The target is cytidine deaminase.

Target sequence: MDYKNLVSKAFEGRKNAYAPYSNFKVGAAVLAEDGKVYTGCNIENASYGATNCAERTAIFKAISEGNRAIKAIAIVGVENDYTYPCGVCRQVIAEFASKDAEIILGKGESEYIVKTLDELLPGAFTKEDLNK

Starting minibinder sequence: GEKEKLKKAAEKLQKILNKIPFGMSEEYVKYEQEFYKLAKVIYDFYKDGKLEASEELGEDIIKLKELADIQQSNNLMHPLLKKVIKEVLEVLNQ

Predicted structure:
Amino acid sequence: MDYKNLVSKAFEGRKNAYAPYSNFKVGAAVLAEDGKVYTGCNIENASYGATNCAERTAIFKAISEGNRAIKAIAIVGVENDYTYPCGVCRQVIAEFASKDAEIILGKGESEYIVKTLDELLPGAFTKEDLNK
Amino acid sequence: GEKEKLKKAAEKLQKILNKIPFGMSEEYVKYEQEFYKLAKVIYDFYKDGKLEASEELGEDIIKLKELADIQQSNNLMHPLLKKVIKEVLEVLNQ
């Protein structure tokens, strides 16, 4: 996996963020099962609950192209710290994450950490939980 | 009673929240479930008429509750939660 390239793609997606209410721009890049990279950015709404996060933008683009699984997602926000997915975005990632999916948190263009979903949301509700 | 429990919880989480730099940081995520719970308790107080909130504070409490219900603890929630906690504590200290 070329983590640095996926982080770079997430920063590219971040450029188009619509964040007039928080002034906090987030970017994401999804490596989907088709081998393609889908980028996203946060798209805020005056009705805060209608806000779409960068992660969901990228994932839903990949899914709308016919994918049903993601292999990895990179997430970037502020350049001097790591930006973690919120609860709703962790659940959306969990819905589509392949078994070994990696979550890459970027800080600047060259610095990143790699997490699993379990590290970010212990006990996440998944479709496996529904099938039990 | 209930008001004192709310005041103590709000004061504890206010201290924590004031040290958190932004609403998608590692530290914010560590405490996000406590933030959701506090938002819901504040809403219950407001809904039950136990909190003398201005119209603006009431609207903010409702908005905060909606974010907590869908677990949308992003950088929209962080400043809203800080504002609501401060205003609720001001009301409770009257």

All structures and effects described here are a model's predictions, plausible but untested by experiment.

Trial 1 makes the substitutions E32->D + K63->R, and with them in place the binder is predicted to bind the target worse. Binder D32 keeps the salt bridge that glutamate makes with target R90, and binder R63 lies against target Y48 as the lysine does. The shorter aspartate may reach its partner less comfortably, but the contacts themselves do not explain the loss. The starting design remains the incumbent, the best design so far.

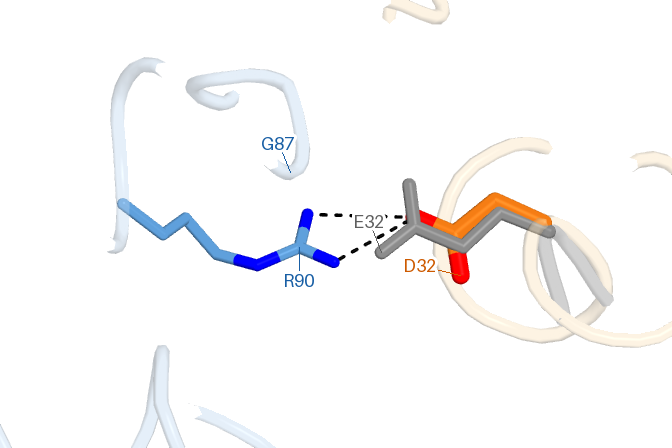
E32->D near target G87 and R90, with the old side chain gray, the new one orange and target residues blue. Each close-up shows one of several predicted models, with close polar atoms joined by dashes; the text goes by what most predictions agree on, which may be fewer bonds.

Trial 2, F22->D + M24->S, does essentially nothing to predicted binding, and the incumbent stays. In this binder loop, D22 still meets target F24 but loses the phenyl ring's contacts with target V78 and D81. Binder S24 gives up methionine's packing against target V26 and T83, keeps the main-chain hydrogen bond with target Y84, and bonds to that backbone through its hydroxyl too. The polar gain may offset the lost packing.

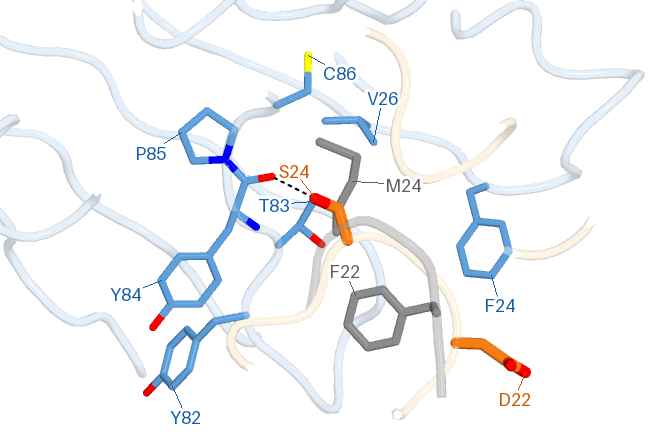
M24->S and F22->D with target F24, V26, T83 and Y84.

In trial 3, the modelled interface after Y36->L + P79->I is more stable. In binder helix 4, I79 reaches target S22, where proline has no lasting contact. In helix 2, L36 loses tyrosine's faint touch on target G87. Elsewhere, binder E32 and S73 gain hydrogen bonds to the target G87 backbone, binder M24 exchanges target V26 for C86, and binder F22 leaves target V78 and D81. Isoleucine offers a larger nonpolar surface and generally suits a helix better than proline, though its share of the gain is not isolated. Both substitutions enter the incumbent.

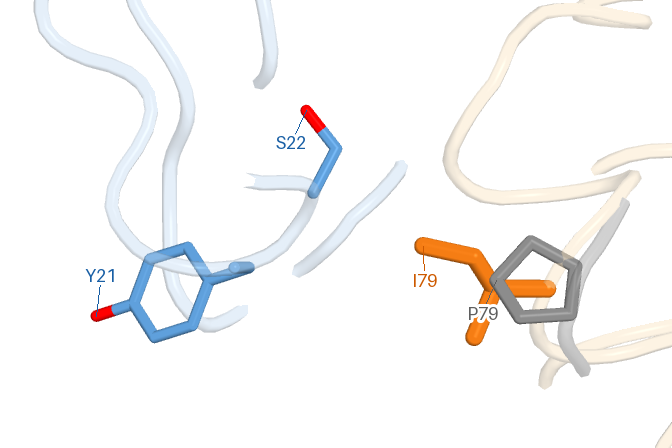
P79->I beside target Y21 and S22.

Trial 4 brings M24->R + L36->Y + K63->R, with which the binder is expected to bind better. Binder R24 keeps the main-chain bond with target Y84, adds a side-chain bond to that backbone, lies along target V26 and T83, and forms a salt bridge with target E55. Arginine seems suited here because its long stem packs while its charged tip reaches an acid. Binder R63 settles against target Y48, Y36 again grazes target G87, and F22 recovers target V78 and D81. Binder E32 loses its bond to target G87, and binder N74 its packing with target C86. All three substitutions are carried forward.

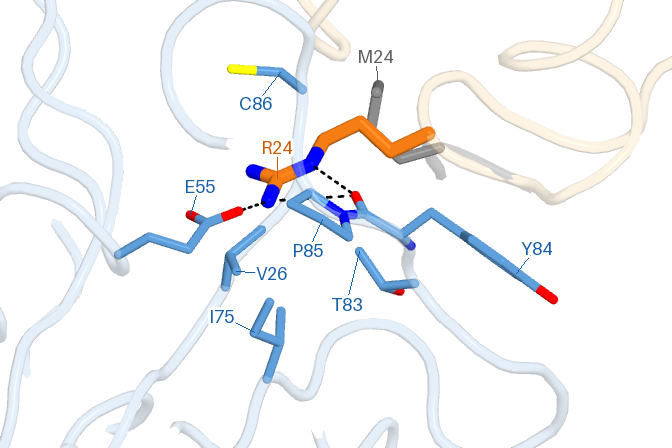
M24->R among target V26, E55, T83 and Y84.

Trial 5, V29->E + Q71->R + Q72->R, greatly reduces predicted binding. In the incumbent, binder V29 rests on target Y84, binder Q71 sits against target G87 and pairs backbones with V88, and binder Q72 touches target V88 while bonding to the Y48 backbone. The variant cannot be placed reliably on the target, so its contacts are unknown. New charges in these close quarters may be disruptive, but no single substitution can be blamed.

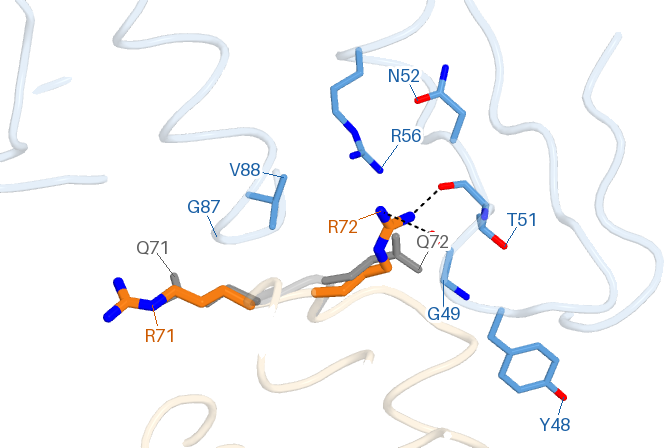
Q71->R and Q72->R with target Y48, R56, G87 and V88.

In trial 6, N75->L + I79->K leaves the computed interface far less stable. Binder L75 meets target F24 just as asparagine does, while K79 trades packing against target S22 for a hydrogen bond to the target Y21 backbone. Binder Q72 and N74 pick up target T51 and C86, but binder R24 loses target V26 and binder S73 its bond to target G87. The new contacts may not repay the lost ones, although the size of the drop is hard to explain.

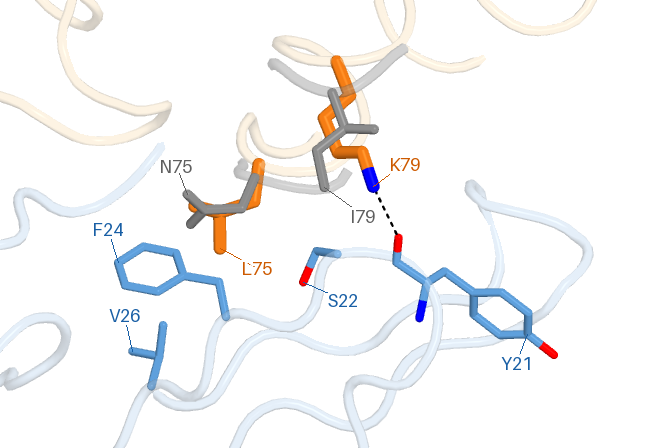
N75->L and I79->K near target Y21, S22, F24 and V26.

With trial 7's R63->I + L76->G in place, the binder is predicted to bind far worse. Binder I63 still leans on target Y48. Binder L76, however, nestles among target Y21, S22, E44, Y48 and T51, and glycine only skims S22 and Y48. Emptying this pocket is the likeliest cause, and glycine may also loosen helix 4.

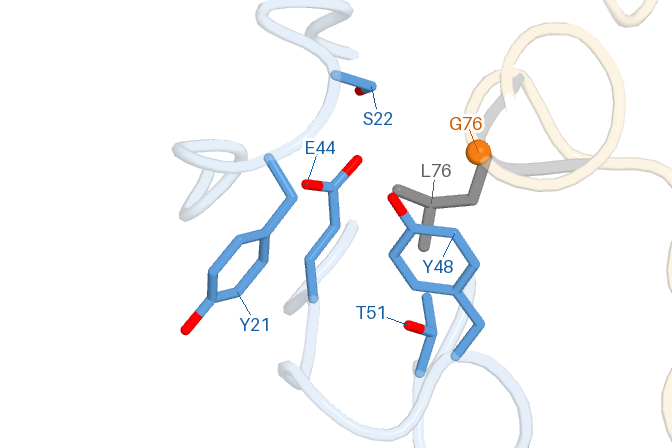
L76->G among target Y21, S22, E44, Y48 and T51.

Relative to the incumbent, trial 8's R24->S + R63->K reduces expected binding. Binder S24 retains only the main-chain bond with target Y84, losing the salt bridge to target E55 and the packing along V26 and T83. Binder K63 leaves target Y48 and merely brushes A46. Binder Q72 gains hydrogen bonds to target G49, T51 and R56, apparently without making up the difference. Serine, tolerated in trial 2 in place of methionine, probably has more to replace when it follows arginine.

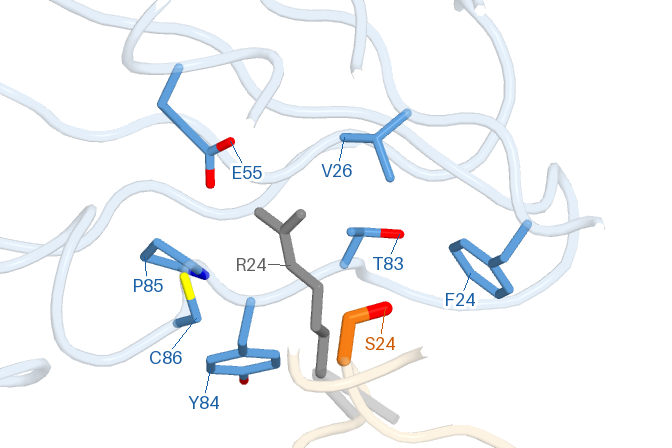
R24->S with target V26, E55, T83 and Y84.

In trial 9, the interface after F22->Y + R24->L + Y36->L is modelled as less stable. Binder Y22 holds target F24 but not V78 or D81, and binder L36 has no persistent partner. Binder L24 keeps target T83 and the main-chain bond with Y84, yet loses V26 and cannot pair with E55. Gains elsewhere, including a bond from the binder G23 backbone to target T83, fall short. This suggests that nonpolar bulk does not replace arginine's charge, though the tyrosine may also cost something.

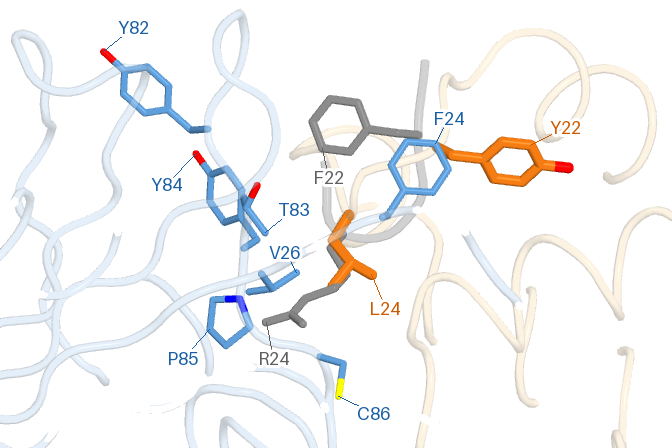
R24->L and F22->Y beside target F24, V26, T83 and Y84.

Trial 10 introduces P21->Y + Q71->M + S73->W, and the binder is expected to bind much worse. Binder Y21 only grazes target F24, V78 and N80, while binder M71 maintains main-chain bonding at target G87 and V88. Binder W73 loses serine's hydrogen bond to the target G87 backbone and makes just glancing contact with C86 and G87. A small hydroxyl plausibly fits beside this backbone better than a bulky indole.

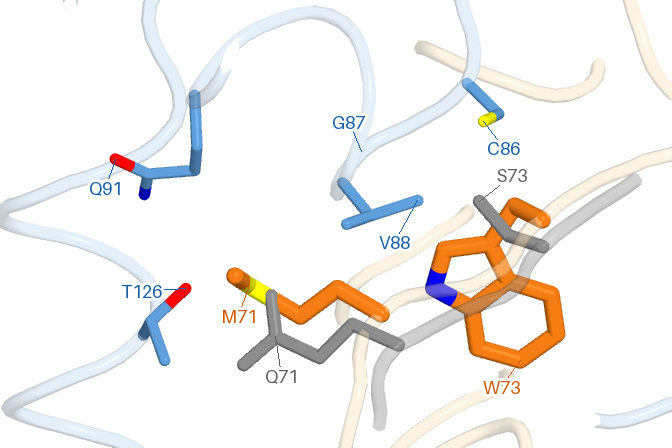
Q71->M and S73->W near target C86, G87 and V88.

Trial 11, V29->W + Y36->L, leaves predicted binding essentially unchanged. Binder W29 keeps valine's contact with target Y84 and extends from helix 2 to target L120, packing against it and bonding to its backbone. Binder L36 gives up a marginal touch on target G87. The added contacts bring no net benefit, for reasons they do not reveal, and the incumbent stands.

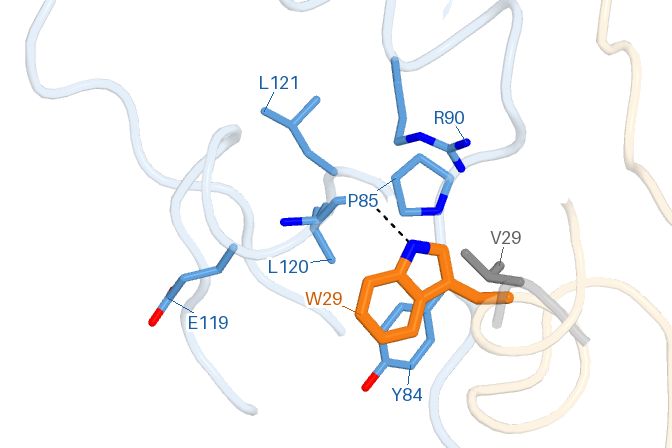
V29->W with target Y84, R90 and L120.

After trial 12's R24->D + L76->F, the modelled interface is far less stable. Binder D24 keeps target T83 and the main-chain bond with Y84, but loses V26 and the E55 salt bridge, bringing a negative charge toward an acidic site. Binder F76 meets the same target residues as leucine, although the larger ring may crowd them. Nearby, binder Q72 shifts its bonding from target Y48 to G49 and T51, and binder S73 releases target G87. Either substitution could contribute.

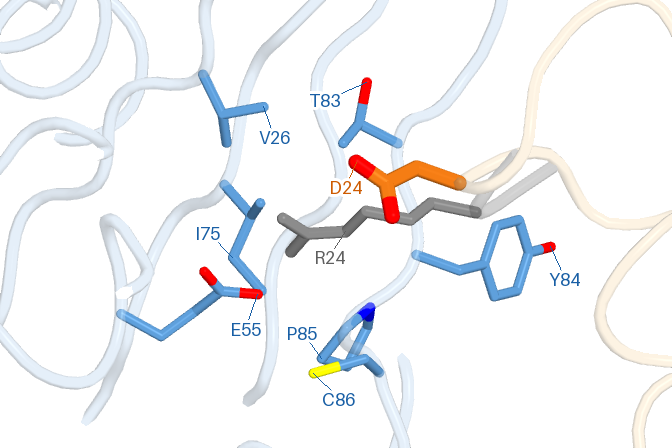
R24->D among target V26, E55, T83 and Y84.

With I70->K + N74->D in trial 13, the binder is predicted to bind better. In binder helix 3, isoleucine hardly reaches target G49 and V88, whereas K70 bonds to the G49 backbone and lies against V88. Lysine's flexible stem and terminal amine seem to serve both needs, despite the like charge of target R56 nearby. Binder D74, like asparagine, only skirts target T51 and C86, so its role is unclear, and binder V29 loses target Y84. Both substitutions join the incumbent.

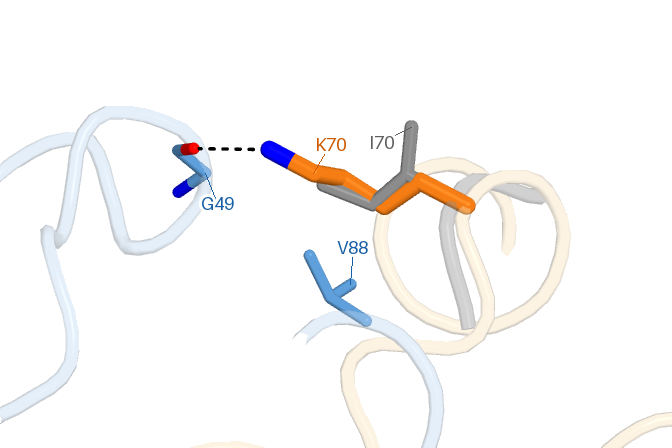
I70->K beside target G49 and V88.

The effect of trial 14's E26->M + E32->I + L67->Y is a large fall in predicted binding. In the incumbent, binder E26 rests on target Y84, binder E32 forms the salt bridge with target R90, and binder L67 lies against target Y48. No dependable bound arrangement emerges for the variant. Isoleucine cannot make that salt bridge, and tyrosine may be too large at binder position 67, but both explanations are conjecture.

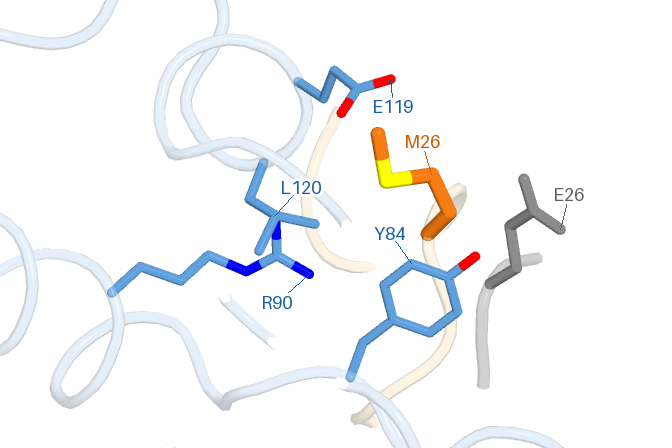
E26->M near target Y84, R90, E119 and L120.

In trial 15, the computed interface after Q71->G + Q72->F is less stable. Binder G71 retains the main-chain bond with target V88 but loses both bonding and packing at G87. Binder F72 replaces a hydrogen bond to the target Y48 backbone with packing against T51 and V88. Binder K70 is no longer close to target R56, but binder D74 now approaches the like charge of target E44. The glutamines may hold this loop in a better-fitting shape.

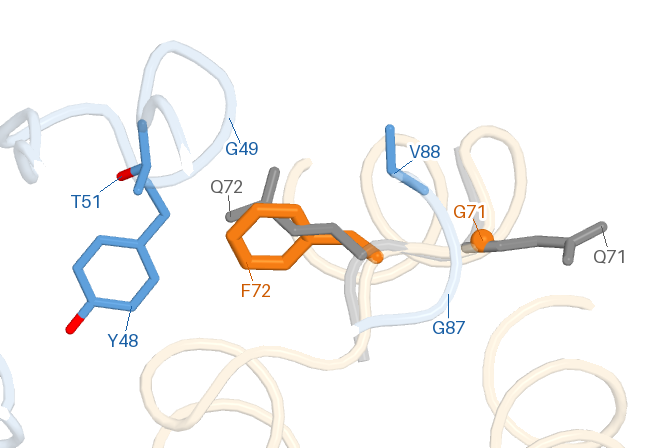
Q71->G and Q72->F with target Y48, T51, G87 and V88.

With trial 16's F22->W + R63->K in place, the binder is expected to bind about as well as the incumbent. Binder W22 preserves the contacts with target F24, V78 and D81 and adds T83, while binder K63 lies on target Y48 as arginine does. Both substitutions conserve side-chain character, which probably explains the tolerance. Neither is adopted.

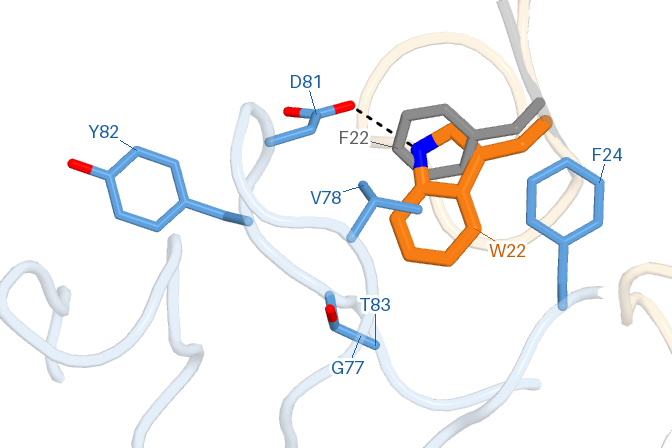
F22->W among target F24, V78, D81 and T83.

Trial 17, F22->V + E26->F, sharply reduces predicted binding. Binder V22 reaches target F24 but falls short of V78 and D81, and binder F26 touches target Y84 as glutamate does. Losing the ring at binder position 22 may matter, yet aspartate sheds the same contacts in trial 2, in a different background, without net harm. Replacing the acid at binder position 26 may therefore share the blame.

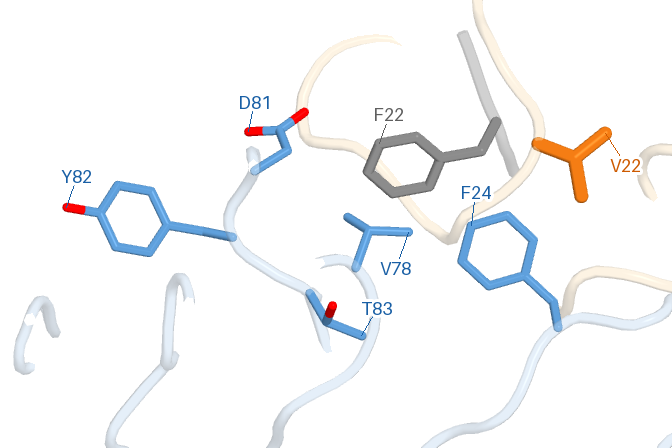
F22->V near target F24, V78 and D81.

In trial 18, the interface after E26->G + Y36->F is modelled as about as stable as before. Binder G26 only brushes target Y82 and Y84, and binder F36 loses the faint contact with target G87. Neither the glutamate's packing against target Y84 nor the tyrosine's hydroxyl appears essential. The incumbent is retained.

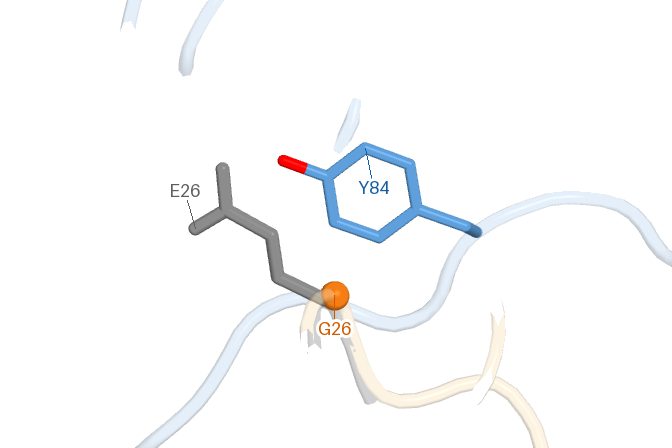
E26->G beside target Y84.

The best design overall comes from trial 13 and is predicted to bind far better than the start, with a confidently modelled interface. It carries M24->R + K63->R + I70->K + N74->D + P79->I, position 36 having returned to tyrosine.

Final sequence: GEKEKLKKAAEKLQKILNKIPFGRSEEYVKYEQEFYKLAKVIYDFYKDGKLEASEELGEDIIRLKELADKQQSDNLMHILLKKVIKEVLEVLNQ

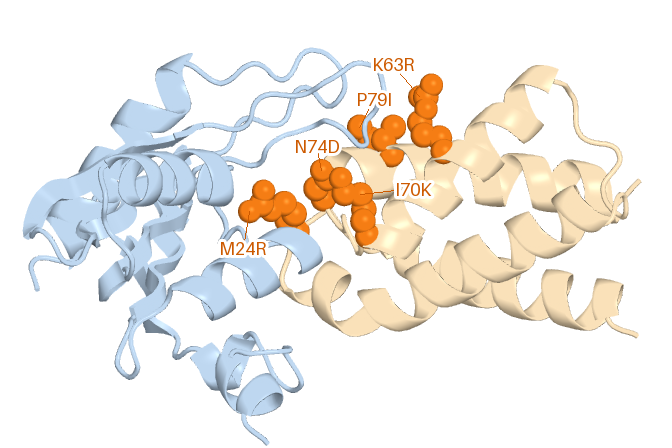
The whole final complex, with the target pale blue, the binder pale orange and side chains that differ from the start as orange spheres.

Because every trial combines substitutions, the preferences of single positions are inferences. The predictions favor a binder anchored by arginine at position 24, reaching target E55 while bonding to the Y84 backbone, and by leucine at 76, filling the pocket between target Y21, S22, E44, Y48 and T51. Between these anchors, they favor binder K70, Q71, Q72 and a small S73, which hydrogen-bond to the target backbone at Y48, G49, G87 and V88. Around this core, they favor phenylalanine or tryptophan at binder position 22 against target F24, V78 and D81, glutamate at 32 for target R90, isoleucine at 79 for target S22, and leucine at 67 with arginine or lysine at 63 against target Y48. Binder positions 29 and 36 seem more permissive, and 26 tolerates glycine.

The predictions disfavor combinations that shorten binder R24 or reverse its charge, remove or enlarge the side chain of L76, put bulky or charged groups at positions 71 to 73, pair leucine at 75 with lysine at 79, or swap the helix 2 glutamates for large nonpolar residues. Added contact alone is not enough to improve predicted binding to this target.